# Redesigning a 72-residue minibinder against ApaG

An arginine on an exposed β-strand is the first thing to read on this face of ApaG, the Co2+/Mg2+ efflux protein from a Planctomycetota bacterium. It offers a positive charge among nonpolar neighbors, with an aspartate close by on another strand.

Target sequence: MQERRPQTGHSDVVTEGIRVRVGAQYLPDQSDPDAGRFCFVYRVVISNEGDRWAQLCSRHWIIRDADNEVEEVHGAGVVGFQPALNPGESFDYVSGCPLRTSWGTMEGWFEMVREDGSRFRARIGRFFLAPTTAPISSVQP

Starting binder: DDDNLTPAEFLRKSLPLMTEEQREEFFRRIRSGQPVSIPRIRRKDGTQRLLFVPQDDVGGEIESIIDVPAER

Here is the predicted structure of the unmutated complex.
């Protein structure tokens, strides 16, 4: 029997005061399983819980599917946007990921810079991309 | 507030504010694995702005900006 766990297709990791939370959801209307296309959207919430300014400079994603095929994505900012966060501020965005299999995982990091020019990697904890039993069907009018 | 992490609520609020062309491009890029995102920007006056960014792999330009009034 396949058990539905409490939603754990999410991650929540803090690195040097920067909290990265991610949640993902399957898009059945955008998927074509017979053609090997399984589309997901994910929301990333980045919060500065520390006491120092930080700016997101680049992203690095490690994407794995069920056949252990790995794709790495590196890009500037969050699709060309480099948000700067004072203490207490947050930023979020939605993006998407197609897989060739019905499930996979994502993980990675954001490269952050402090006001003094020092850099660190804010970790994106591993989360699953998997179809859910929750009925979210229509996202287009 | 926005503490749920499901993208569906984010999209339900943002998709109606996009043009039909922007919605089609967003999903086309997701299906093809091309970079696309909808960032949410909080401005200093408390208003929020949703961006549609369909080009990012070369430091791409923001293609269009969707303003969202501040909620009460």
């Amino acid at each position: 029997m396949q058990e539905r766990r409490p939603q754990t297709g999410h991650s929540d990791v803090v690195t040097e005061g920067i909290r990265v939370r991610v949640g993902a959801q399957y898009l059945p209307d955008q998927s074509d399983p017979d053609a090997g296309r399984f589309c997901f959207v994910y929301r990333v919430v980045i919060s500065n819980e520390g006491d120092r300014w930080a700016q997101l400079c680049s992203r690095h994603w490690i994407i794995r599917d069920a056949d252990n095929e790995v794709e790495e994505v590196h890009g500037a900012g969050v699709v060309g946007f480099q948000p700067a966060l004072n203490p207490g501020e947050s930023f979020d965005y939605v993006s998407g990921c197609p897989l060739r299999t019905s499930w996979g995982t994502m993980e990675g990091w954001f490269e952050m810079v402090r006001e003094d020019g020092s850099r660190f990697r804010a970790r994106i904890g591993r989360f699953f991309l998997a179809p859910t039993t929750a009925p979210i069907s229509s996202v287009q009018p | 507030d926005d503490d749920n992490l499901t993208p569906a609520e984010f999209l339900r609020k943002s998709l109606p504010l996009m043009t039909e062309e922007q919605r089609e491009e967003f999903f086309r890029r997701i299906r093809s694995g091309q970079p696309v995102s909808i960032p949410r920007i909080r401005r200093k006056d408390g208003t929020q702005r949703l961006l549609f960014v369909p080009q990012d792999d070369v430091g791409g330009e923001i293609e269009s900006i969707i303003d969202v009034p501040a909620e009460r």

That arginine is the target's Arg43, and the aspartate is its Asp92. Around them lie nonpolar and aromatic side chains, including the target's Val41, Phe81, Phe91, Tyr93 and Val94. The starting binder meets this surface with an N-terminal loop, two helices and the edge of its first strand.

Structures and outcomes here are all computed: they come from a model and its scoring of the interface, and nothing is measured. "The parent" is the best design so far, and every candidate is built from it and compared with it.

## 1. T6S/I38L

Carrying T6S/I38L, the binder is probably no different from the parent, which stays in place. Position 6 is in the loop before helix 1, where Thr6 makes only faint contact with the target's Gln25 and Arg43. Ser6 hydrogen-bonds to Gln25. In the first strand, Leu38 keeps the backbone pairing that Ile38 has with the target's Val94. Both swaps exchange like for like, which may be why little changes.

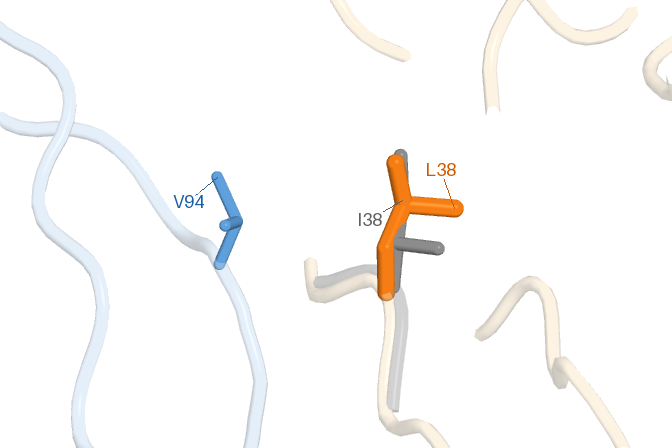
Close-up of I38L beside the target's Val94, with the old side chain in gray, the new one in orange and the target in blue. Only one of the repeated predictions is pictured each time, with dashes for its possible hydrogen bonds; the description keeps to bonds found in a majority of the models.

## 2. P7F/L15H

For binding to the target, P7F/L15H is predicted to be harmful, so the parent is kept. Pro7 opens helix 1 and rests against a run of target residues, Gly23 to Gln25 and Val41 to Arg43. Phe7 instead touches the target's Leu27, Val41, Val94 and Ile136, and the whole pose shifts. The binder's Leu11 loses Val41 and Val94, and Ala8 loses its backbone hydrogen bond to Gln25. Position 15 has no steady target contact either way. Perhaps the larger aromatic ring displaces neighbors that the compact proline accommodates.

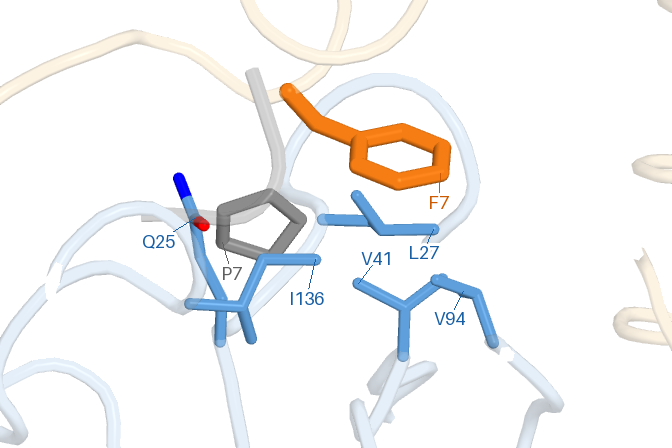
Close-up of P7F, the old binder laid onto the new pose, near the target's Gln25, Leu27, Val41, Val94 and Ile136.

## 3. Q55Y/I62V

For the Q55Y/I62V candidate, we'd expect binding to be on par with the parent's, and the parent does not change. Both positions are on later strands of the binder, at the margin of the contact. Gln55 grazes the target's Val79, and Tyr55 grazes Val79 and Gly80. Ile62 has a faint touch on the target's Phe81 that Val62 gives up. With so little contact at stake, a flat result is plausible.

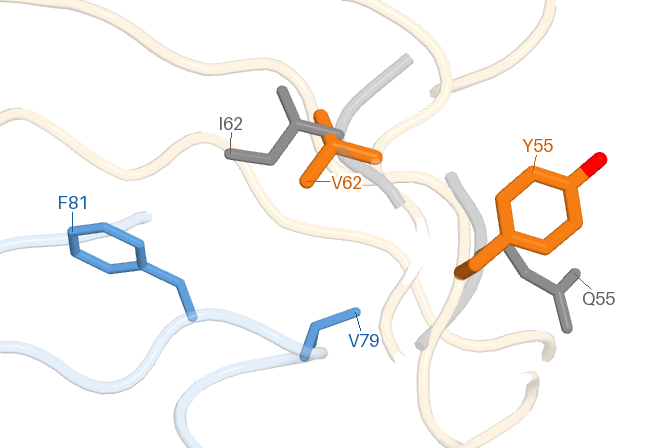
Close-up of Q55Y and I62V near the target's Val79 and Phe81.

## 4. L5I/P7Y

Carrying L5I/P7Y, the binder is probably far weaker than the parent, which remains the base for the next candidate. In the parent, Leu5 lies against the target's Arg21 from the loop, while Pro7 covers Gly23 to Gln25 and Val41 to Arg43. For the new pair the model settles on no trustworthy pose, so there are no new contacts to compare. The contacts cannot explain the drop, or say which swap matters more.

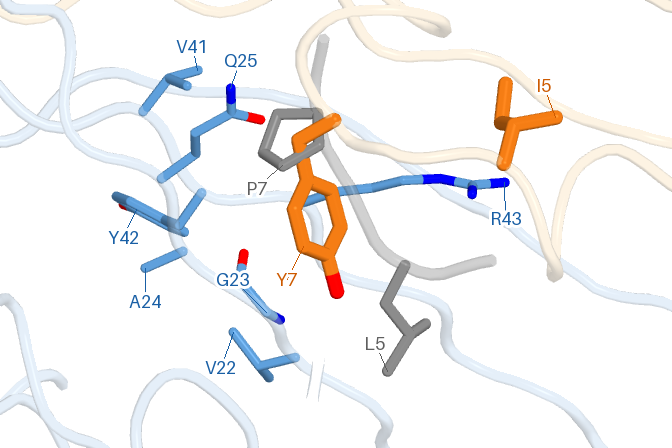
Close-up of P7Y and L5I near the target's Val22, Gly23, Ala24, Gln25, Val41, Tyr42 and Arg43.

## 5. V36S/V53H

V36S/V53H is predicted to be strongly harmful for binding to the target, and the parent stands. Val36, on the first strand, makes a backbone hydrogen bond to the target's Ser95; Ser36 keeps only faint contacts there. Val53, on the second strand, sits against the target's Val79, whereas His53 just brushes Phe81. The pose shifts. The binder's Asp2 gains a salt bridge with Arg43, but Leu11 loses Val94 and Phe27 loses Leu27. Polar side chains may suit this largely nonpolar patch poorly.

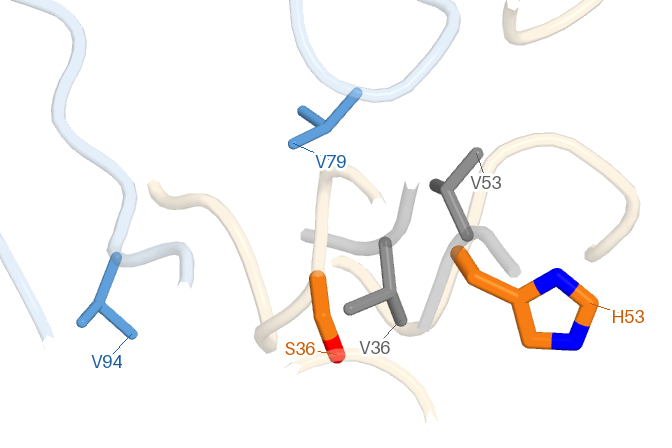
Close-up of V36S and V53H near the target's Val79 and Val94.

## 6. L15R/S37N

For the L15R/S37N candidate, we'd expect binding to be far weaker than the parent's, so neither swap is carried forward. Position 15, in helix 1, has no steady target contact before or after. Ser37, on the first strand, rests against the target's Val79. Asn37 keeps that contact, adds Tyr93 and hydrogen-bonds to Ser95. The binder's Phe26 also picks up Val41. On paper the interface grows, and the contacts leave the large drop unexplained.

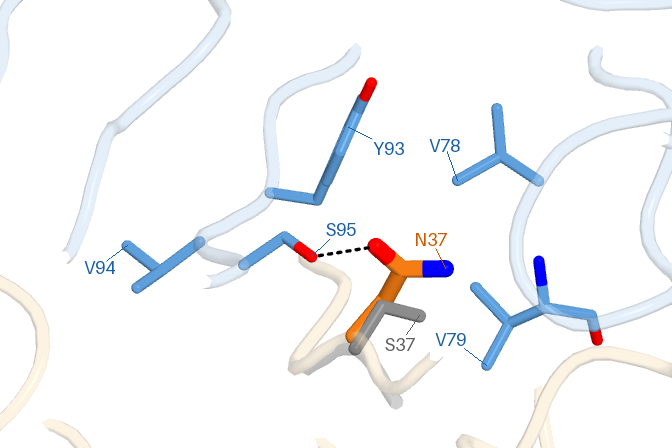
Close-up of S37N near the target's Val78, Val79, Tyr93, Val94 and Ser95.

## 7. P7T/R40K

Carrying P7T/R40K, the binder is probably weaker than the parent, which is retained. At the start of helix 1, Thr7 hydrogen-bonds to the backbone of the target's Gly23 and Arg43, but touches fewer residues than Pro7 does. On the first strand, Lys40 preserves everything Arg40 has: the backbone pairing and salt bridge with Asp92, and the nearby like charge of Arg43. The pose shifts, and the binder's Leu11 loses Val94. The polar gain at position 7 may not repay the lost nonpolar contact.

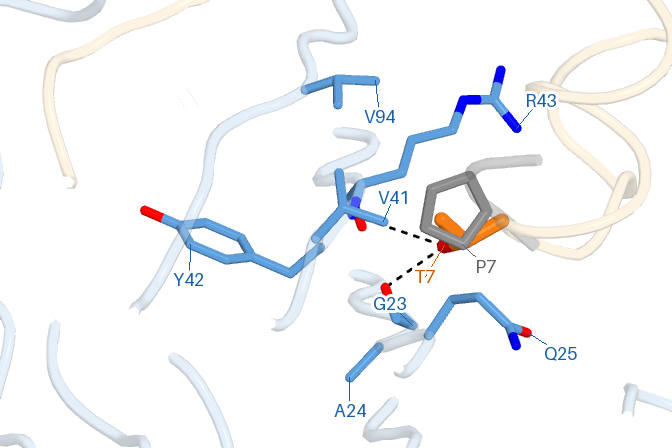
Close-up of P7T near the target's Gly23, Ala24, Gln25, Val41, Tyr42, Arg43 and Val94.

## 8. D2W/F27A

For binding to the target, D2W/F27A is predicted to be harmful, and by a large margin; the parent holds. Asp2, in the N-terminal loop, makes a backbone hydrogen bond to the target's Arg43. Phe27, in helix 2, lies against the target's Leu27 and Gln30. With Trp2 and Ala27 the model gives no reliable pose, so the new contacts are unknown. Ala27 does remove an aromatic ring from a nonpolar contact, which may contribute, but the pair does not separate the two effects.

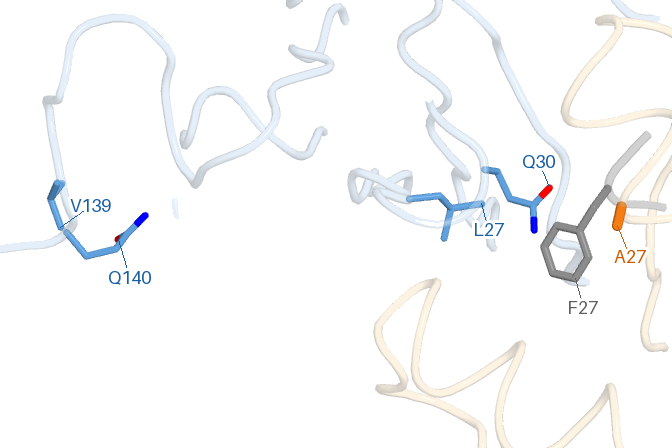
Close-up of F27A near the target's Leu27, Gln30, Val139 and Gln140.

## 9. G33S/P35Y

For the G33S/P35Y candidate, we'd expect binding to be weaker than the parent's, so the parent carries on. Both positions are in the loop between helix 2 and the first strand. Ser33 grazes the target's Pro98 just as Gly33 does. Pro35 makes slight contact with the target's Arg59, while Tyr35 hydrogen-bonds to it and also rests on Val79. Elsewhere, the binder's Leu11 loses Val41 and Arg31 loses Cys39. The new contacts may not make up for those losses.

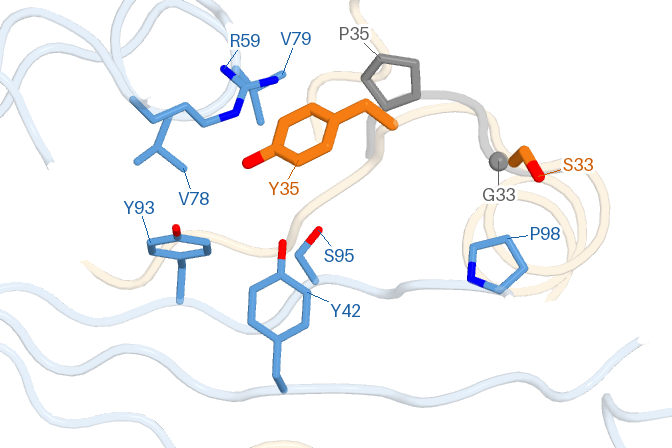
Close-up of P35Y and G33S near the target's Tyr42, Arg59, Val78, Val79, Tyr93, Ser95 and Pro98.

## 10. P7F/V53L

Carrying P7F/V53L, the binder is probably much weaker than the parent, which stays as it is. Phe7 appears here with a new partner. Pro7 and Val53 each have a settled place in the parent, against the target's Gly23-to-Arg43 region and Val79 respectively. With both replaced, no dependable pose emerges. There are no new contacts to read, so the size of the drop cannot be assigned to either swap.

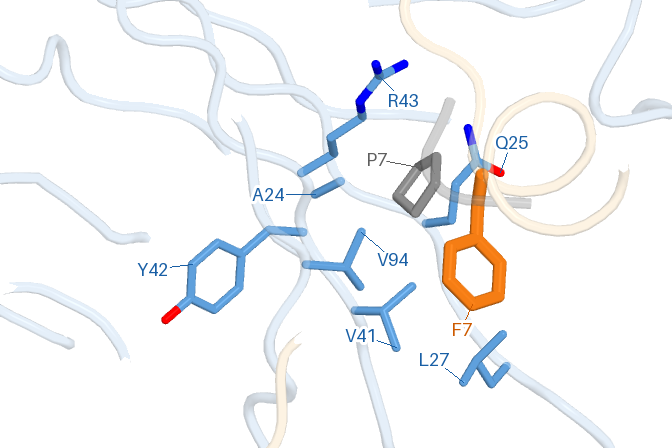
Close-up of P7F near the target's Ala24, Gln25, Leu27, Val41, Tyr42, Arg43 and Val94.

## 11. F27Q/R31K

F27Q/R31K is predicted to be very harmful for binding to the target, and the parent is unchanged. Both positions are in helix 2. Gln27 keeps only a faint touch on the target's Gln30 and no longer reaches Leu27. Arg31 hydrogen-bonds to Gln30 and rests against Arg37 and Cys39; Lys31 contacts Gln30 alone. The pose shifts, and the binder's Ile30 loses Cys39 and Gly96. A polar amide is probably a poor stand-in for an aromatic ring beside a leucine.

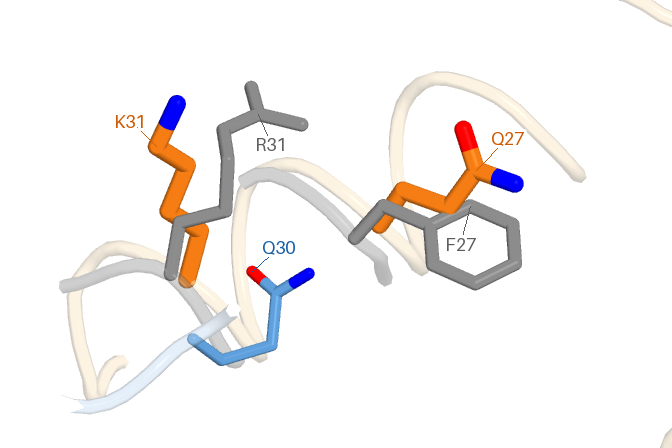
Close-up of R31K and F27Q, the old binder laid onto the new pose, near the target's Gln30.

## 12. R31M/L51F

For the R31M/L51F candidate, we'd expect binding to be weaker than the parent's, and the parent continues. Met31 rests on the target's Gln30 but loses the hydrogen bond Arg31 makes to it, along with the contacts to Arg37 and Cys39. On the second strand, Phe51 sits against the target's Phe81, as Leu51 does. Removing a positive charge near Arg37 should ease repulsion, yet any such relief does not show. Met31 cannot replace the arginine's polar contact, which may be part of the cost.

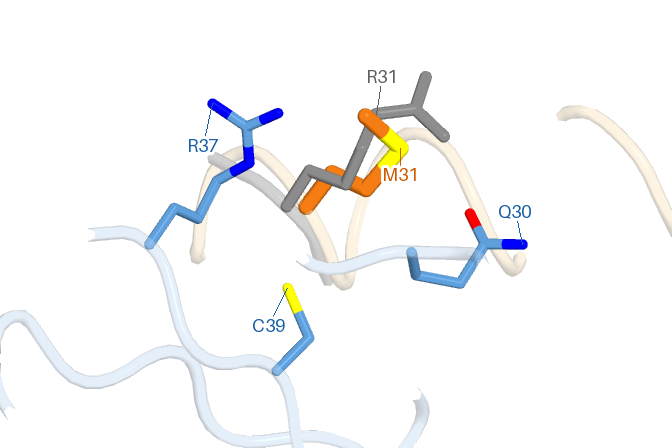
Close-up of R31M near the target's Gln30, Arg37 and Cys39.

## 13. L11F/R31Q

Carrying L11F/R31Q, the binder is probably far weaker than the parent, so the parent is kept. Leu11, in helix 1, sits against the target's Val41 and Val94, and Phe11 retains only a light touch on Val94. Gln31 keeps the hydrogen bond to Gln30 but not the contacts with Arg37 and Cys39. The pose shifts too: the binder's Pro7 loses Val41, and Phe27 loses Leu27. The bulkier ring at position 11 may fit less well between the two valines.

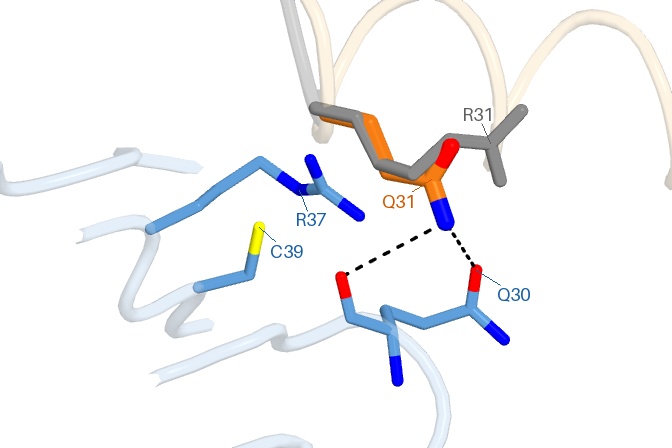
Close-up of R31Q near the target's Gln30, Arg37 and Cys39.

## 14. P7E/G60P

For binding to the target, P7E/G60P is predicted to be severely harmful, and the parent remains. Glu7 hydrogen-bonds to the backbone of the target's Gly23 and still touches Ala24, Tyr42 and Arg43, but it loses Gln25 and Val41. Gly60, on the third strand, has a faint contact with the target's Gly80 that Pro60 lacks. The pose shifts, costing the binder's Ala8 its backbone hydrogen bond to Gln25. A charged side chain may be costly where proline makes nonpolar contact.

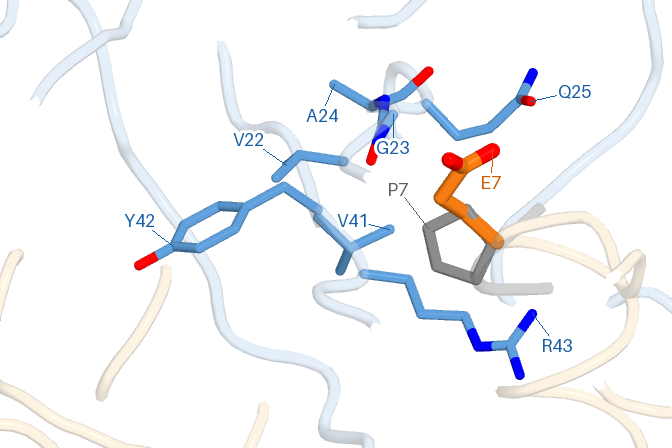
Close-up of P7E near the target's Val22, Gly23, Ala24, Gln25, Val41, Tyr42 and Arg43.

## 15. F27Q/V53I

For the F27Q/V53I candidate, we'd expect binding to be far weaker than the parent's, so the parent stays. Gln27 again just grazes the target's Gln30, without Phe27's contact with Leu27. Ile53 holds on to Val79 and adds Phe81. The binder's Ile30 loses Cys39 and Gly96, even though Arg31 gains contact with Gln30. Losing the aromatic side chain at position 27 may weaken the nonpolar contact here, though the pair does not isolate it.

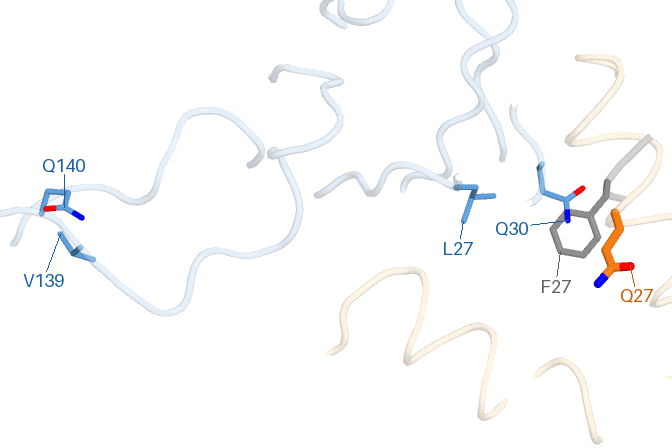
Close-up of F27Q near the target's Leu27, Gln30, Val139 and Gln140.

## 16. N4F/P7T

Carrying N4F/P7T, the binder is probably a far weaker one than the parent, which is not replaced. Asn4, in the N-terminal loop, makes a backbone hydrogen bond to the target's Arg43; Phe4 only skims Arg21. Thr7 hydrogen-bonds to the backbone of Gly23 and touches Gln25 and Arg43, a smaller footprint than Pro7's. The binder's Leu11 loses both Val41 and Val94. Fewer nonpolar contacts in helix 1 may account for some of the drop.

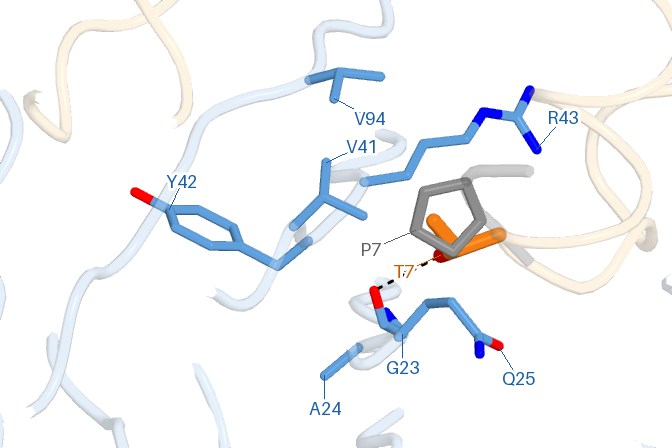
Close-up of P7T near the target's Gly23, Ala24, Gln25, Val41, Tyr42, Arg43 and Val94.

## 17. L5E/A8I

For binding to the target, L5E/A8I is predicted to be beneficial, and this candidate becomes the new parent. Leu5 leaves the target's Arg21, and Glu5 forms a salt bridge and a backbone hydrogen bond with Arg43, despite the like charge of Asp92 nearby. In helix 1, Ile8 keeps Ala8's backbone hydrogen bond to Gln25 and trades Ile136 for Gln25 and Leu27. The binder's Thr6 now rests on Gln25, and Phe10 reaches Tyr93. Opposite charges at Arg43 plausibly help, but the two swaps are not separated.

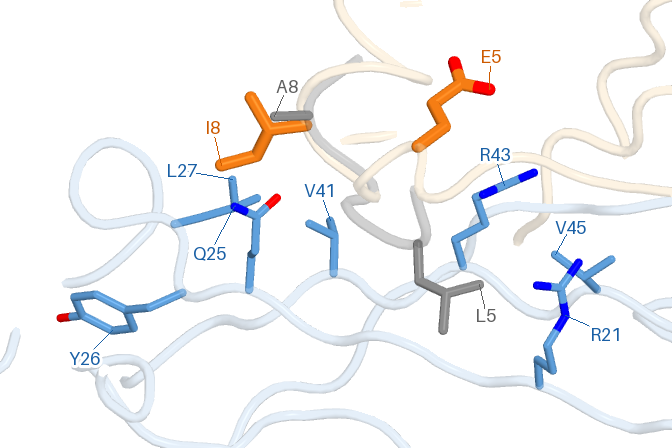
Close-up of A8I and L5E near the target's Arg21, Gln25, Tyr26, Leu27, Val41, Arg43 and Val45.

## 18. P39V/P54A

For the P39V/P54A candidate, we'd expect binding to be stronger than the new parent's, so it takes over as parent in turn. Pro39, on the first strand, sits against the target's Phe81 and Tyr93; Val39 keeps both and adds Phe91. On the second strand, Pro54 has no steady contact, and Ala54 makes a faint one with Val79. The binder's Ser37 exchanges its contact with Val79 for a hydrogen bond to Ser95. A nonpolar valine suits the aromatic cluster, which may explain part of the gain.

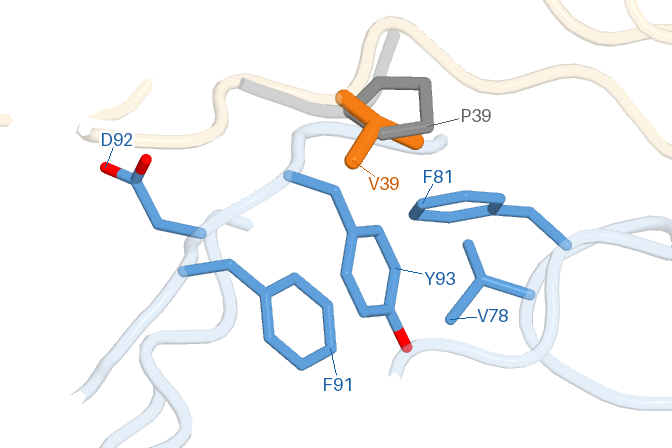
Close-up of P39V near the target's Val78, Phe81, Phe91, Asp92 and Tyr93.

## 19. P7Q/V36D

Carrying P7Q/V36D, the binder is probably weaker than the parent, which is left as it was. Gln7 hydrogen-bonds to the backbone of the target's Gly23 and keeps most of Pro7's contacts, losing Val41. Asp36 retains Val36's backbone hydrogen bond to Ser95. Nearby, the binder's Thr6 loses its contacts with Gln25, and Ile8 loses its backbone hydrogen bond to the same residue. Adding two polar side chains, one of them charged, may disturb this part of the interface.

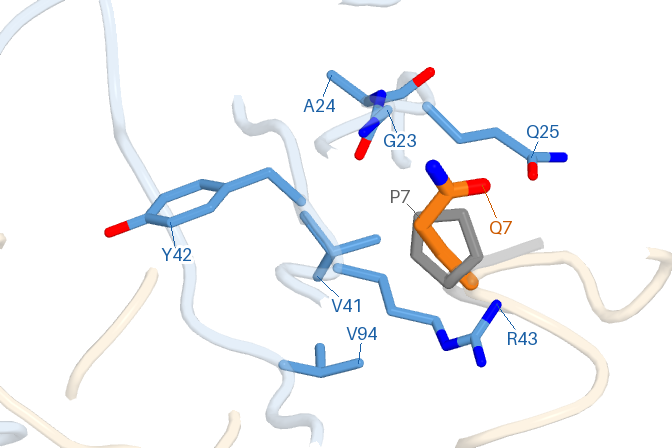
Close-up of P7Q near the target's Gly23, Ala24, Gln25, Val41, Tyr42, Arg43 and Val94.

## The best design

The overall best is candidate 18, which carries L5E/A8I/P39V/P54A. It is predicted to bind far better than the starting design, and its modelled interface is confident.

Final binder: DDDNETPIEFLRKSLPLMTEEQREEFFRRIRSGQPVSIVRIRRKDGTQRLLFVAQDDVGGEIESIIDVPAER

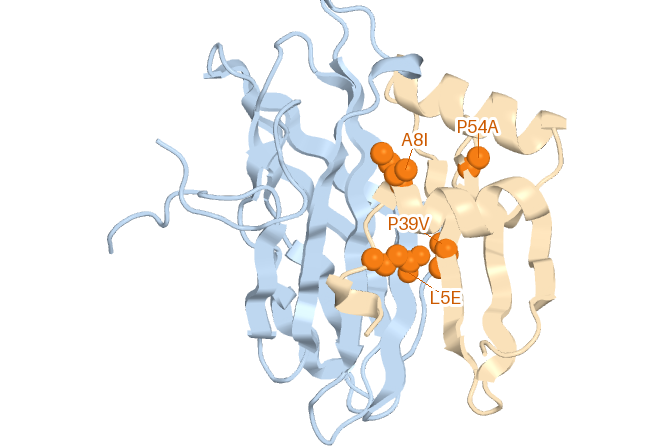
The whole final complex, with the target in pale blue, the binder in pale orange and the side chains that differ from the start as orange spheres.

## What this target wants from a binder

The predictions favor an acidic side chain facing the target's Arg43. Glu5 supplies it, although its benefit is seen only together with Ile8, a nonpolar residue beside Gln25 and Leu27.

At the start of helix 1, they favor keeping Pro7. Phe, Tyr, Thr, Glu and Gln all appear in weaker candidates, even where the new side chain gains a hydrogen bond. Each comes with a second swap, so the pattern is suggestive rather than proven. Leu11 deserves similar care, since its contacts with Val41 and Val94 are often lost in weaker candidates.

In helix 2, an aromatic residue at position 27 looks important: Ala and Gln both accompany large predicted losses. Arg31 also looks worth keeping, since Lys, Met and Gln all give up its contacts with Arg37 and Cys39, again always alongside another change.

On the first strand, the backbone pairing with Val94 and Asp92 calls for a residue that sits well in a strand, and Ile or Leu serves at position 38. A positive charge at position 40 matches Asp92. Position 39 favors nonpolar Val against Phe81, Phe91 and Tyr93, with the caveat that P54A arrives with it. Val36 and Val53 are best left alone, as no replacement tried at either accompanies a gain.

What to avoid is polar or bulky replacement at these nonpolar contacts, and trusting a new hydrogen bond by itself: several weaker candidates gain one. Positions 55 and 62, at the margin, seem to tolerate change but offer little.